# Side-chain changes in a nanobody directed at a family 2 glycosyl transferase

The target is a family 2 glycosyl transferase from Bacillota, or possibly one domain of it. The modelled site spans one face of a helix and the neighboring loops and strands.

Target sequence: MSRIQLLVAAVQQDTEELPSKMNIQSDAVIVNQCDRDLTEENDYTDRLGKSHVIKTINKAERGVGLSRNLALKNADHELLQFIDEDIVLDDGYTALMENEFDSHPEADMLLFNVKAVEGRQTYHNTDFARVTWKNYGRYPAYAIAARTAALKGINVKFSVLFGGGAKYSNGEDSLFLHDCLKKGLKIYRTGVSIGHEESDRPSTWFTGFNDKFFFDRGVLYHFLYGALAGAMSLRFLLVHRDEMCREKSVWQCYRLMKKGIRQGRLERL

Starting nanobody: EVQLVESGGGVVQPGGSLRLSCVASRITYNIVAMAWYRQTPGNQRDWLATIFSNGKRIYADSVKGRFTVSRDNAKNTVYLQMNSLRPEDTALYYCRDDTYQYWGQGTLVTVSS

Co-folded model of the target and the binder:
């Protein structure tokens, strides 16, 4: 039994080939969203000749929040790492990650580097440092490793309203980390890299700075900021106006975000 | 971005020893770990050893006990001492920055009788 268990989110994958494609070198839970329900456990031999246990959960459903919550529910190892199907892990990632956790007993959660395809990188760590309300918002779920008992003990789940396959695009990662911080989880970033993305196609989740983008972000901001959502929305737009407010004025974008905030008051996480 | 240059490769007899060097330059960030890999034709790169900024060292099972990674911070250099070399250790050896995943150009080691 490895100390680390991967929690893999996948859609329509060949789950017999996926572990070797990702270079998995530990035990894993693979949640594969497809057109059937079937759970199985199989032995898998990695490229270094070591045997691991892969629990595969096929589910006839869609939504990245549902997938990650199901994987987390099934997590039973000392350490966990959320990861996506299109990530190829570095040889020896288990030793790298174990060393980071052993060297930093104060950390409940560590955010590792994963190199994205050109043009899709949203973060990069160069140091070990605390993650706080000031800097949590750029991290994707596939950066997240945690001590399983600590994470499960705070009873935080990914939202099923946000993210791929959900009602609102983007934000499930930020909301999850926001909720972890709210519950007092000690989150740190690390400059250690564990793998890279090998996707040939652009993300289907970002379609530009259109009406839906601002509306959905308003919905998200309701849950992140509550009564401050309006003020934080204006700040966001002013900081990013040159990039995001080229076809619509700051005011037009703000009205869309305010509509989203009002919609957020009608939603239930 | 960091520039990594490996050196010290060459031809050695089975049972022999060789020491590889990896010199890092243009360092603009904290390098948290440096790693050694090797590659044979037609295969992907195999991880061998990592040395962390805190001095901890980890090794792949295939080389544990024969290879030692070390560093000299004054020279920005990481070393791989290879002992009891075998013909199957013949490969192109790379160093890698584990912060940004930059690679050196590689240095060739041939173990031949």

Numbering is sequential along each chain and follows no antibody scheme. All structures and binding outcomes are computational estimates, and none has been measured.

Initially, the nanobody's CDR2 covers the target helix around Leu96 and Asn99, CDR3 reaches target Asp90, His124 and Ser193, and CDR1 rests near target Thr126. Each round changes the parent sequence, meaning the best nanobody so far.

## Round 1: Gln101→Gly

The calculation strongly disfavors Gln101→Gly in CDR3. The glutamine lies against target Lys115 and Ser193 and hydrogen-bonds to the backbone of Gly195, whereas the variant cannot be placed reliably. Glycine has no side chain to supply these contacts and may also loosen the loop.

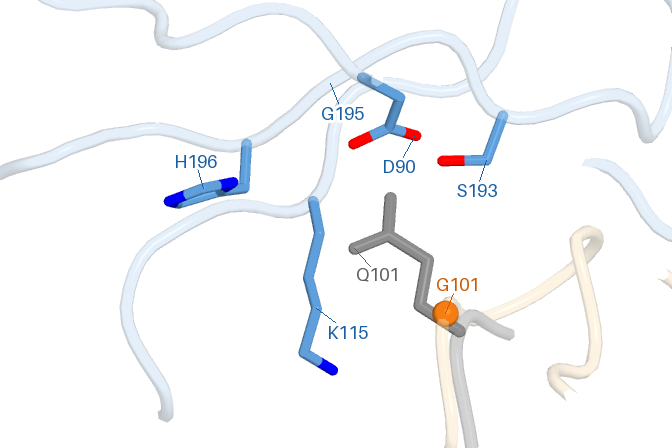
Gln101→Gly near target Lys115, Ser193 and Gly195, with the old side chain in gray, the new residue in orange and target residues in blue. Dashes in these pictures mark polar contacts in a single prediction; only those that persist from model to model count as bonds in the text.

## Round 2: Val32→Leu and Thr99→Tyr

Together, Val32→Leu in CDR1 and Thr99→Tyr in CDR3 are strongly disfavored. In the parent sequence, Val32 touches target Gly191 and Val192, while the Thr99 backbone hydrogen-bonds to target Asn113, His124 and Ser193. No dependable arrangement emerges for the variant. The larger side chains may crowd this patch, but their effects cannot be separated.

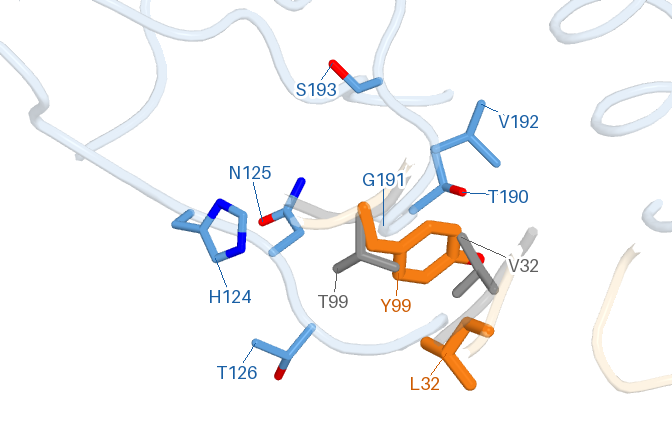
Val32→Leu and Thr99→Tyr beside target Thr126, Gly191, Val192 and Ser193.

## Round 3: Phe52→Tyr and Arg96→His

Pairing Phe52→Tyr in CDR2 with Arg96→His in CDR3 is heavily disfavored. The phenylalanine rests on target Leu96 and Asn99, and the arginine forms a salt bridge with target Asp90. Histidine, shorter and mostly neutral, probably cannot sustain that bridge, although the variant's placement is uncertain and the tyrosine hydroxyl could also matter.

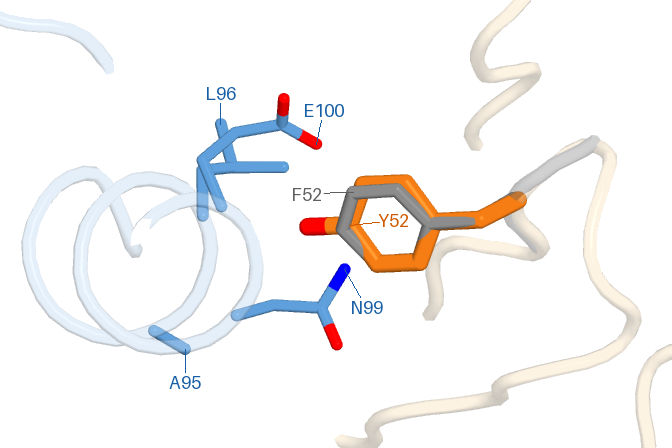
Phe52→Tyr, overlaid on the parent's pose, near target Leu96, Asn99 and Glu100.

## Round 4: Asn30→Arg and Tyr100→Trp

Asn30→Arg in CDR1 with Tyr100→Trp in CDR3 is favored by the calculation, and this variant replaces the starting design as the parent sequence. Binder position 30 still only grazes target Thr126, and tryptophan covers target His124 and Thr126 as tyrosine does.

Nearby, binder Thr99 gains a hydrogen bond to the target Gly191 backbone, and binder Asp98 trades a bond between backbones for side-chain contacts with target Ser193. The gain may reflect this resettling of CDR3, with neither change individually creditable.

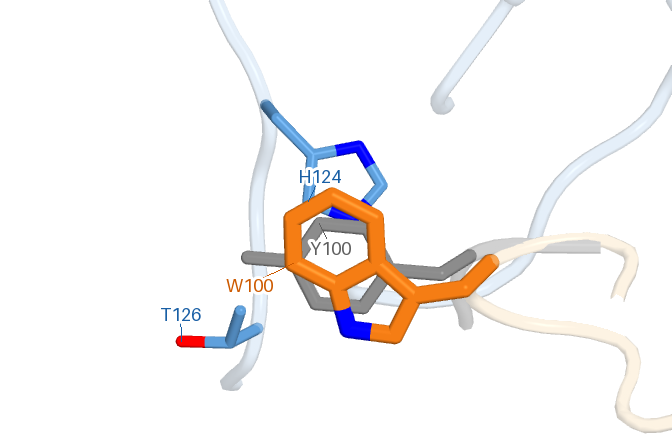
Tyr100→Trp beside target His124 and Thr126.

## Round 5: Lys56→Asn

Lys56→Asn in CDR2 is essentially neutral, so the parent sequence stands. Lysine leans on target Asn99, while asparagine hydrogen-bonds to both Asn99 and Ser103. Binder Asp46 also comes close to the like-charged target Asp91, which might offset the new bonds.

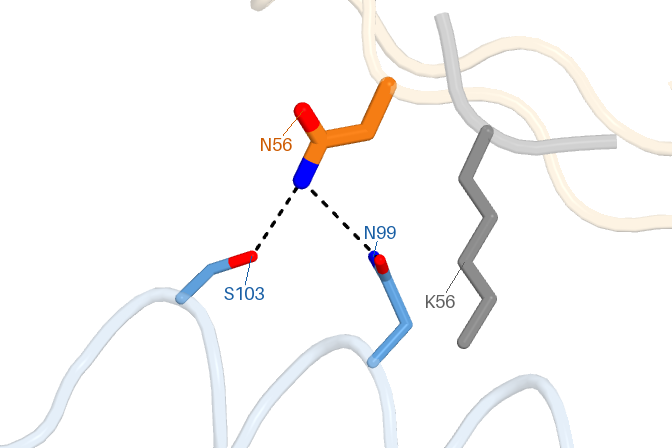
Lys56→Asn beside target Asn99 and Ser103.

## Round 6: Trp100→Asn

The calculation favors Trp100→Asn in CDR3, and the change is carried forward. Ring packing against target His124 and Thr126 gives way to a hydrogen bond with His124. Elsewhere, binder Thr50 and Phe52 gain contact with target Leu96 and Val192, respectively, while binder Asp98 loses its side-chain contacts with target Ser193. A small polar partner for the histidine appears to suit this spot better than a bulky ring.

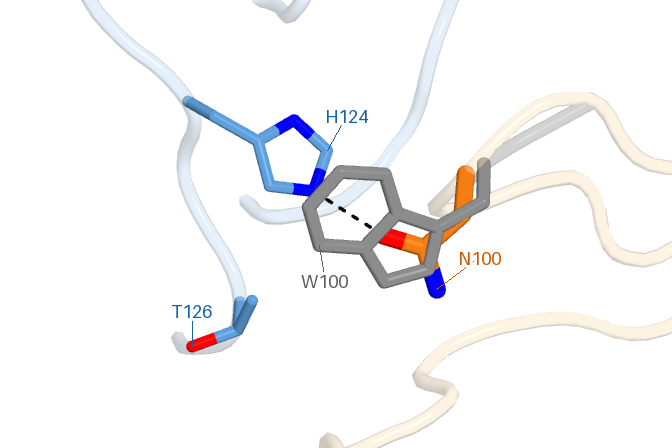
Trp100→Asn next to target His124 and Thr126.

## Round 7: Lys56→Asn

On the parent sequence carrying Asn100, Lys56→Asn is strongly disfavored and is dropped. Here the lysine hydrogen-bonds to target Asn99, and the variant yields no trustworthy model of the complex. The contacts do not explain the difference from round 5.

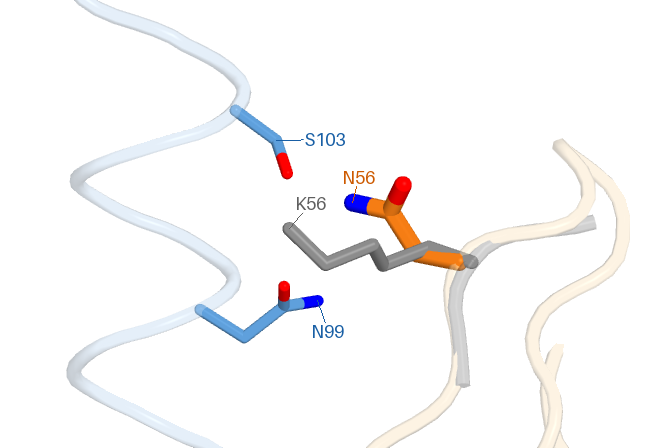
Lys56→Asn, overlaid on the parent's pose, near target Asn99 and Ser103.

## Round 8: Asp98→Gln

Asp98→Gln in CDR3 is favored and joins the parent sequence. Aspartate holds target Ser193 through its own backbone alone. Glutamine keeps those bonds, adds hydrogen bonds to target Asp90 and the Ser193 backbone, and touches target Leu96. A longer, neutral amide can donate hydrogen bonds where a carboxylate cannot, which plausibly suits this acidic neighborhood.

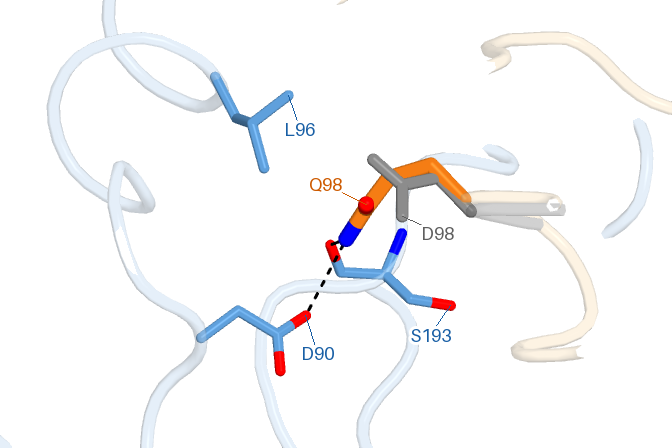
Asp98→Gln among target Asp90, Leu96 and Ser193.

## Round 9: Val32→Ser and Thr99→Tyr

The combination of Val32→Ser and Thr99→Tyr is disfavored by a wide margin, and neither is kept. Serine gives up valine's contacts with target Gly191 and Val192 and merely brushes Thr126. Tyrosine lies against all three but lacks threonine's hydrogen bonds to target Asn113, Ser193 and Gly191. Binder Phe52 also loses target Leu96 and Val192, suggesting a wider disturbance that either change could cause.

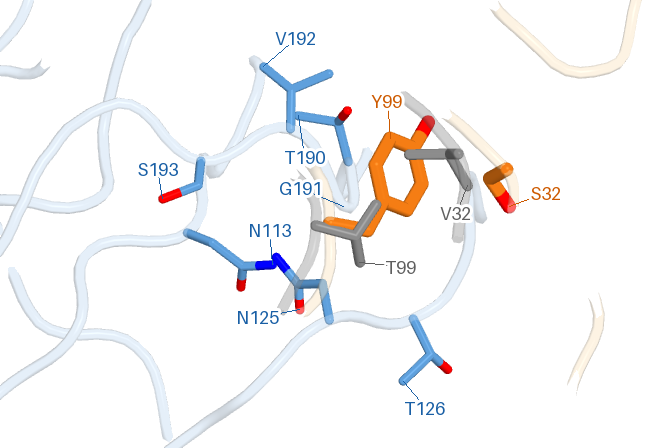
Val32→Ser and Thr99→Tyr near target Asn113, Thr126, Gly191, Val192 and Ser193.

## Round 10: Lys56→Asn

With Gln98 in the parent sequence, Lys56→Asn is favored by the calculation and retained. As in round 5, simple contact with target Asn99 becomes hydrogen bonding to Asn99 and Ser103, a reasonable role for a short amide beside polar helix residues. Since the same change is neutral or strongly disfavored in earlier parents, its value seems to depend on the surrounding sequence, though variability in the prediction may contribute.

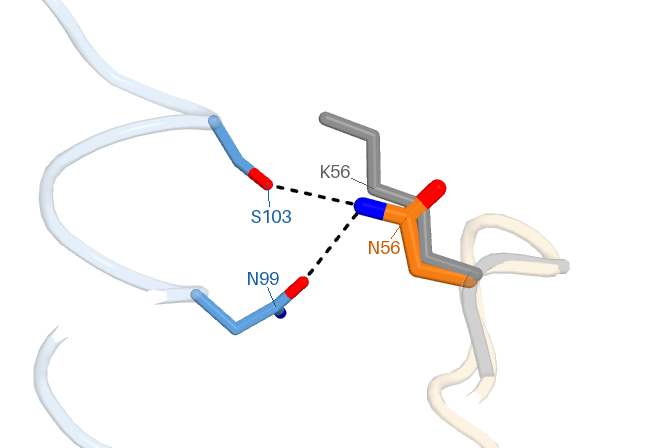
Lys56→Asn with target Asn99 and Ser103.

## Round 11: Thr99→Val

Thr99→Val in CDR3 is disfavored, so threonine stays. Valine has nearly the same shape, with a methyl replacing the hydroxyl. It still touches target Gly191 but loses the hydrogen bond to that residue's backbone, the contact with target Thr126, and its own backbone bonds to target Asn113 and Ser193. The hydroxyl probably helps position the loop for this whole network.

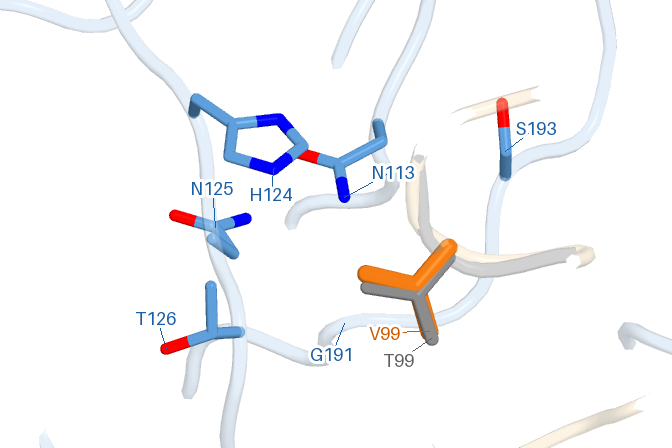
Thr99→Val among target Asn113, Thr126, Gly191 and Ser193.

## Round 12: Arg96→Asn

The calculation heavily disfavors Arg96→Asn in CDR3, and the parent sequence stands. The salt bridge to target Asp90 disappears, and asparagine finds no lasting partner on the target. Binder Gln98 also loses its side-chain bonds to target Asp90 and Ser193, so arginine may both pair the charge and help organize its neighbor.

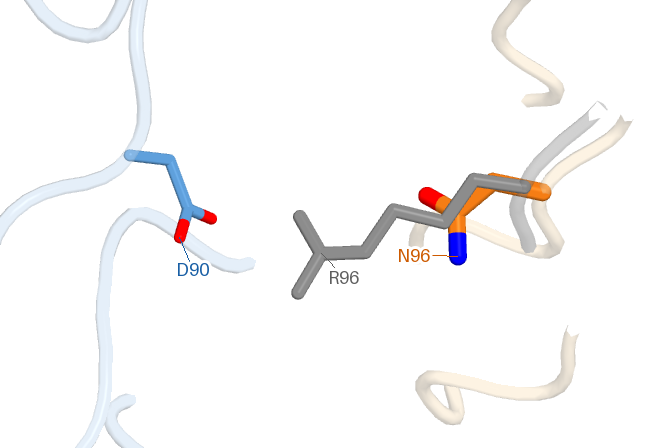
Arg96→Asn near target Asp90.

## Round 13: Tyr29→His

Tyr29→His in CDR1 makes little difference to the calculation and is not adopted. Tyrosine rests against target Thr126, whereas histidine scarcely reaches it, implying that this contact contributes little to predicted binding.

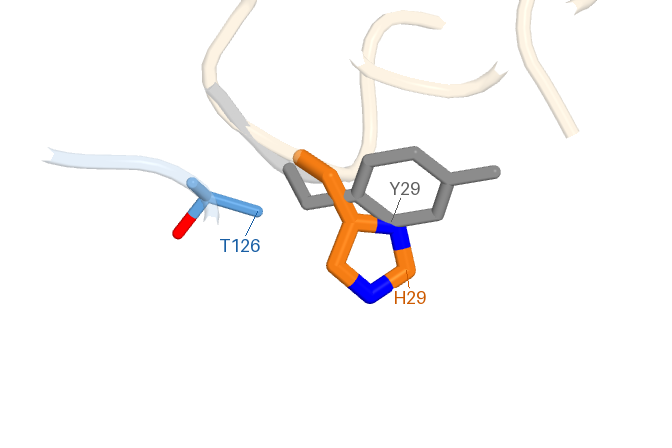
Tyr29→His beside target Thr126.

## Round 14: Arg96→Glu

Reversing the charge with Arg96→Glu is strongly disfavored, and arginine is kept. Glutamate forfeits the bridge to target Asp90 and makes no stable target contact, while binder Gln98 again loses its side-chain hydrogen bonds. Repulsion may contribute, but neutral asparagine also fares very poorly, so the missing arginine is the likelier common cause.

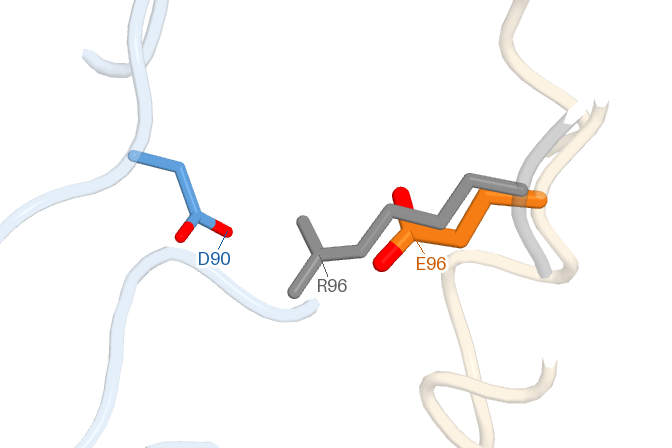
Arg96→Glu near target Asp90.

## Round 15: Phe52→Glu

Phe52→Glu in CDR2 is disfavored and set aside. The ring's packing against target Leu96, Asn99 and Val192 is replaced by a hydrogen bond to Asn99, with the new carboxylate close to target Glu100. That bond apparently cannot compensate for lost nonpolar contact and adjacent negative charges.

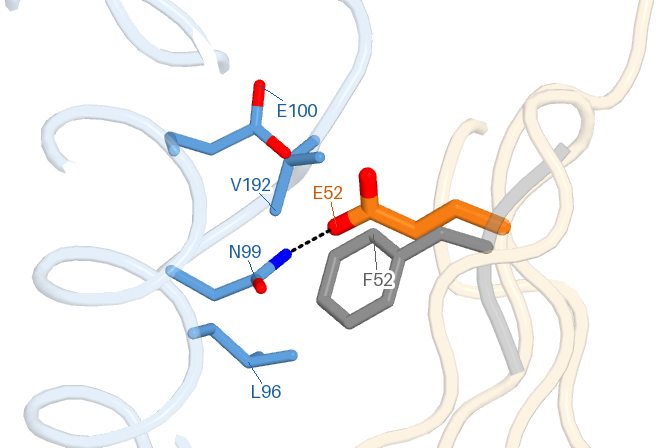
Phe52→Glu among target Leu96, Asn99, Glu100 and Val192.

## Round 16: Arg30→Asn

Restoring the original CDR1 residue through Arg30→Asn is neither favored nor disfavored, leaving the parent sequence unchanged. Both residues touch target Thr126, and asparagine adds a hydrogen bond to its backbone. The positive charge therefore seems dispensable in this background.

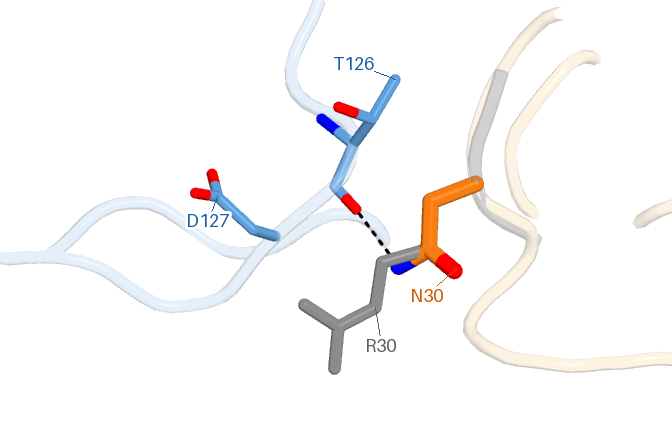
Arg30→Asn beside target Thr126 and Asp127.

## The design with Asn30→Arg, Lys56→Asn, Asp98→Gln and Tyr100→Asn

The best design overall is the one from round 10. The calculation strongly favors it over the starting nanobody, and its interface is predicted with confidence.

Final nanobody: EVQLVESGGGVVQPGGSLRLSCVASRITYRIVAMAWYRQTPGNQRDWLATIFSNGNRIYADSVKGRFTVSRDNAKNTVYLQMNSLRPEDTALYYCRDQTNQYWGQGTLVTVSS

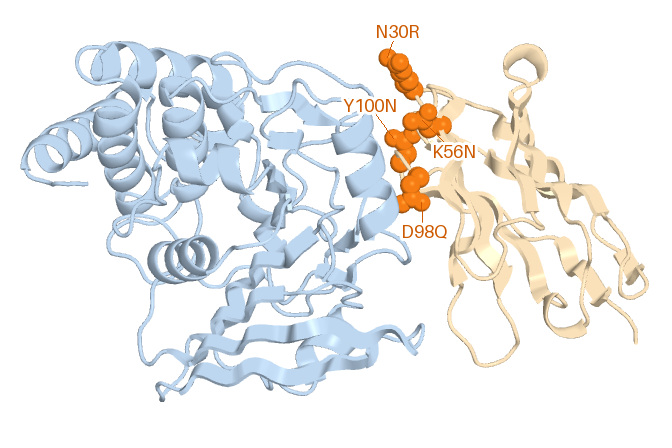
The final complex, with the target in pale blue, the nanobody in pale orange and side chains that differ from the start as orange spheres.

## What the predictions favor against this target

CDR3 appears to carry the interface through polar contacts. The predictions favor a long, positive Arg96 and a neutral Gln98 amide facing target Asp90, a Thr99 hydroxyl for the target Gly191 backbone, a compact Asn100 beside target His124, and Gln101 reaching target Gly195.

Nonpolar side chains flank this network, with binder Phe52 and Ile58 on target Leu96 and binder Val32 on target Gly191 and Val192. Binder Asn56 is favored only in the background containing both Gln98 and Asn100, while positions 29 and 30 tolerate the alternatives tried. Framework Asp46 and Asp61 form salt bridges with target Arg47 and Lys50, respectively, although their importance is untested.

The changes to avoid in the nanobody, according to the predictions, are replacing Arg96, removing the Gln101 side chain, substituting valine for Thr99, and placing an acid at position 52 or 98, near the target's own carboxylates. Tyrosine at position 99 is also suspect, though it is tested only alongside changes to Val32.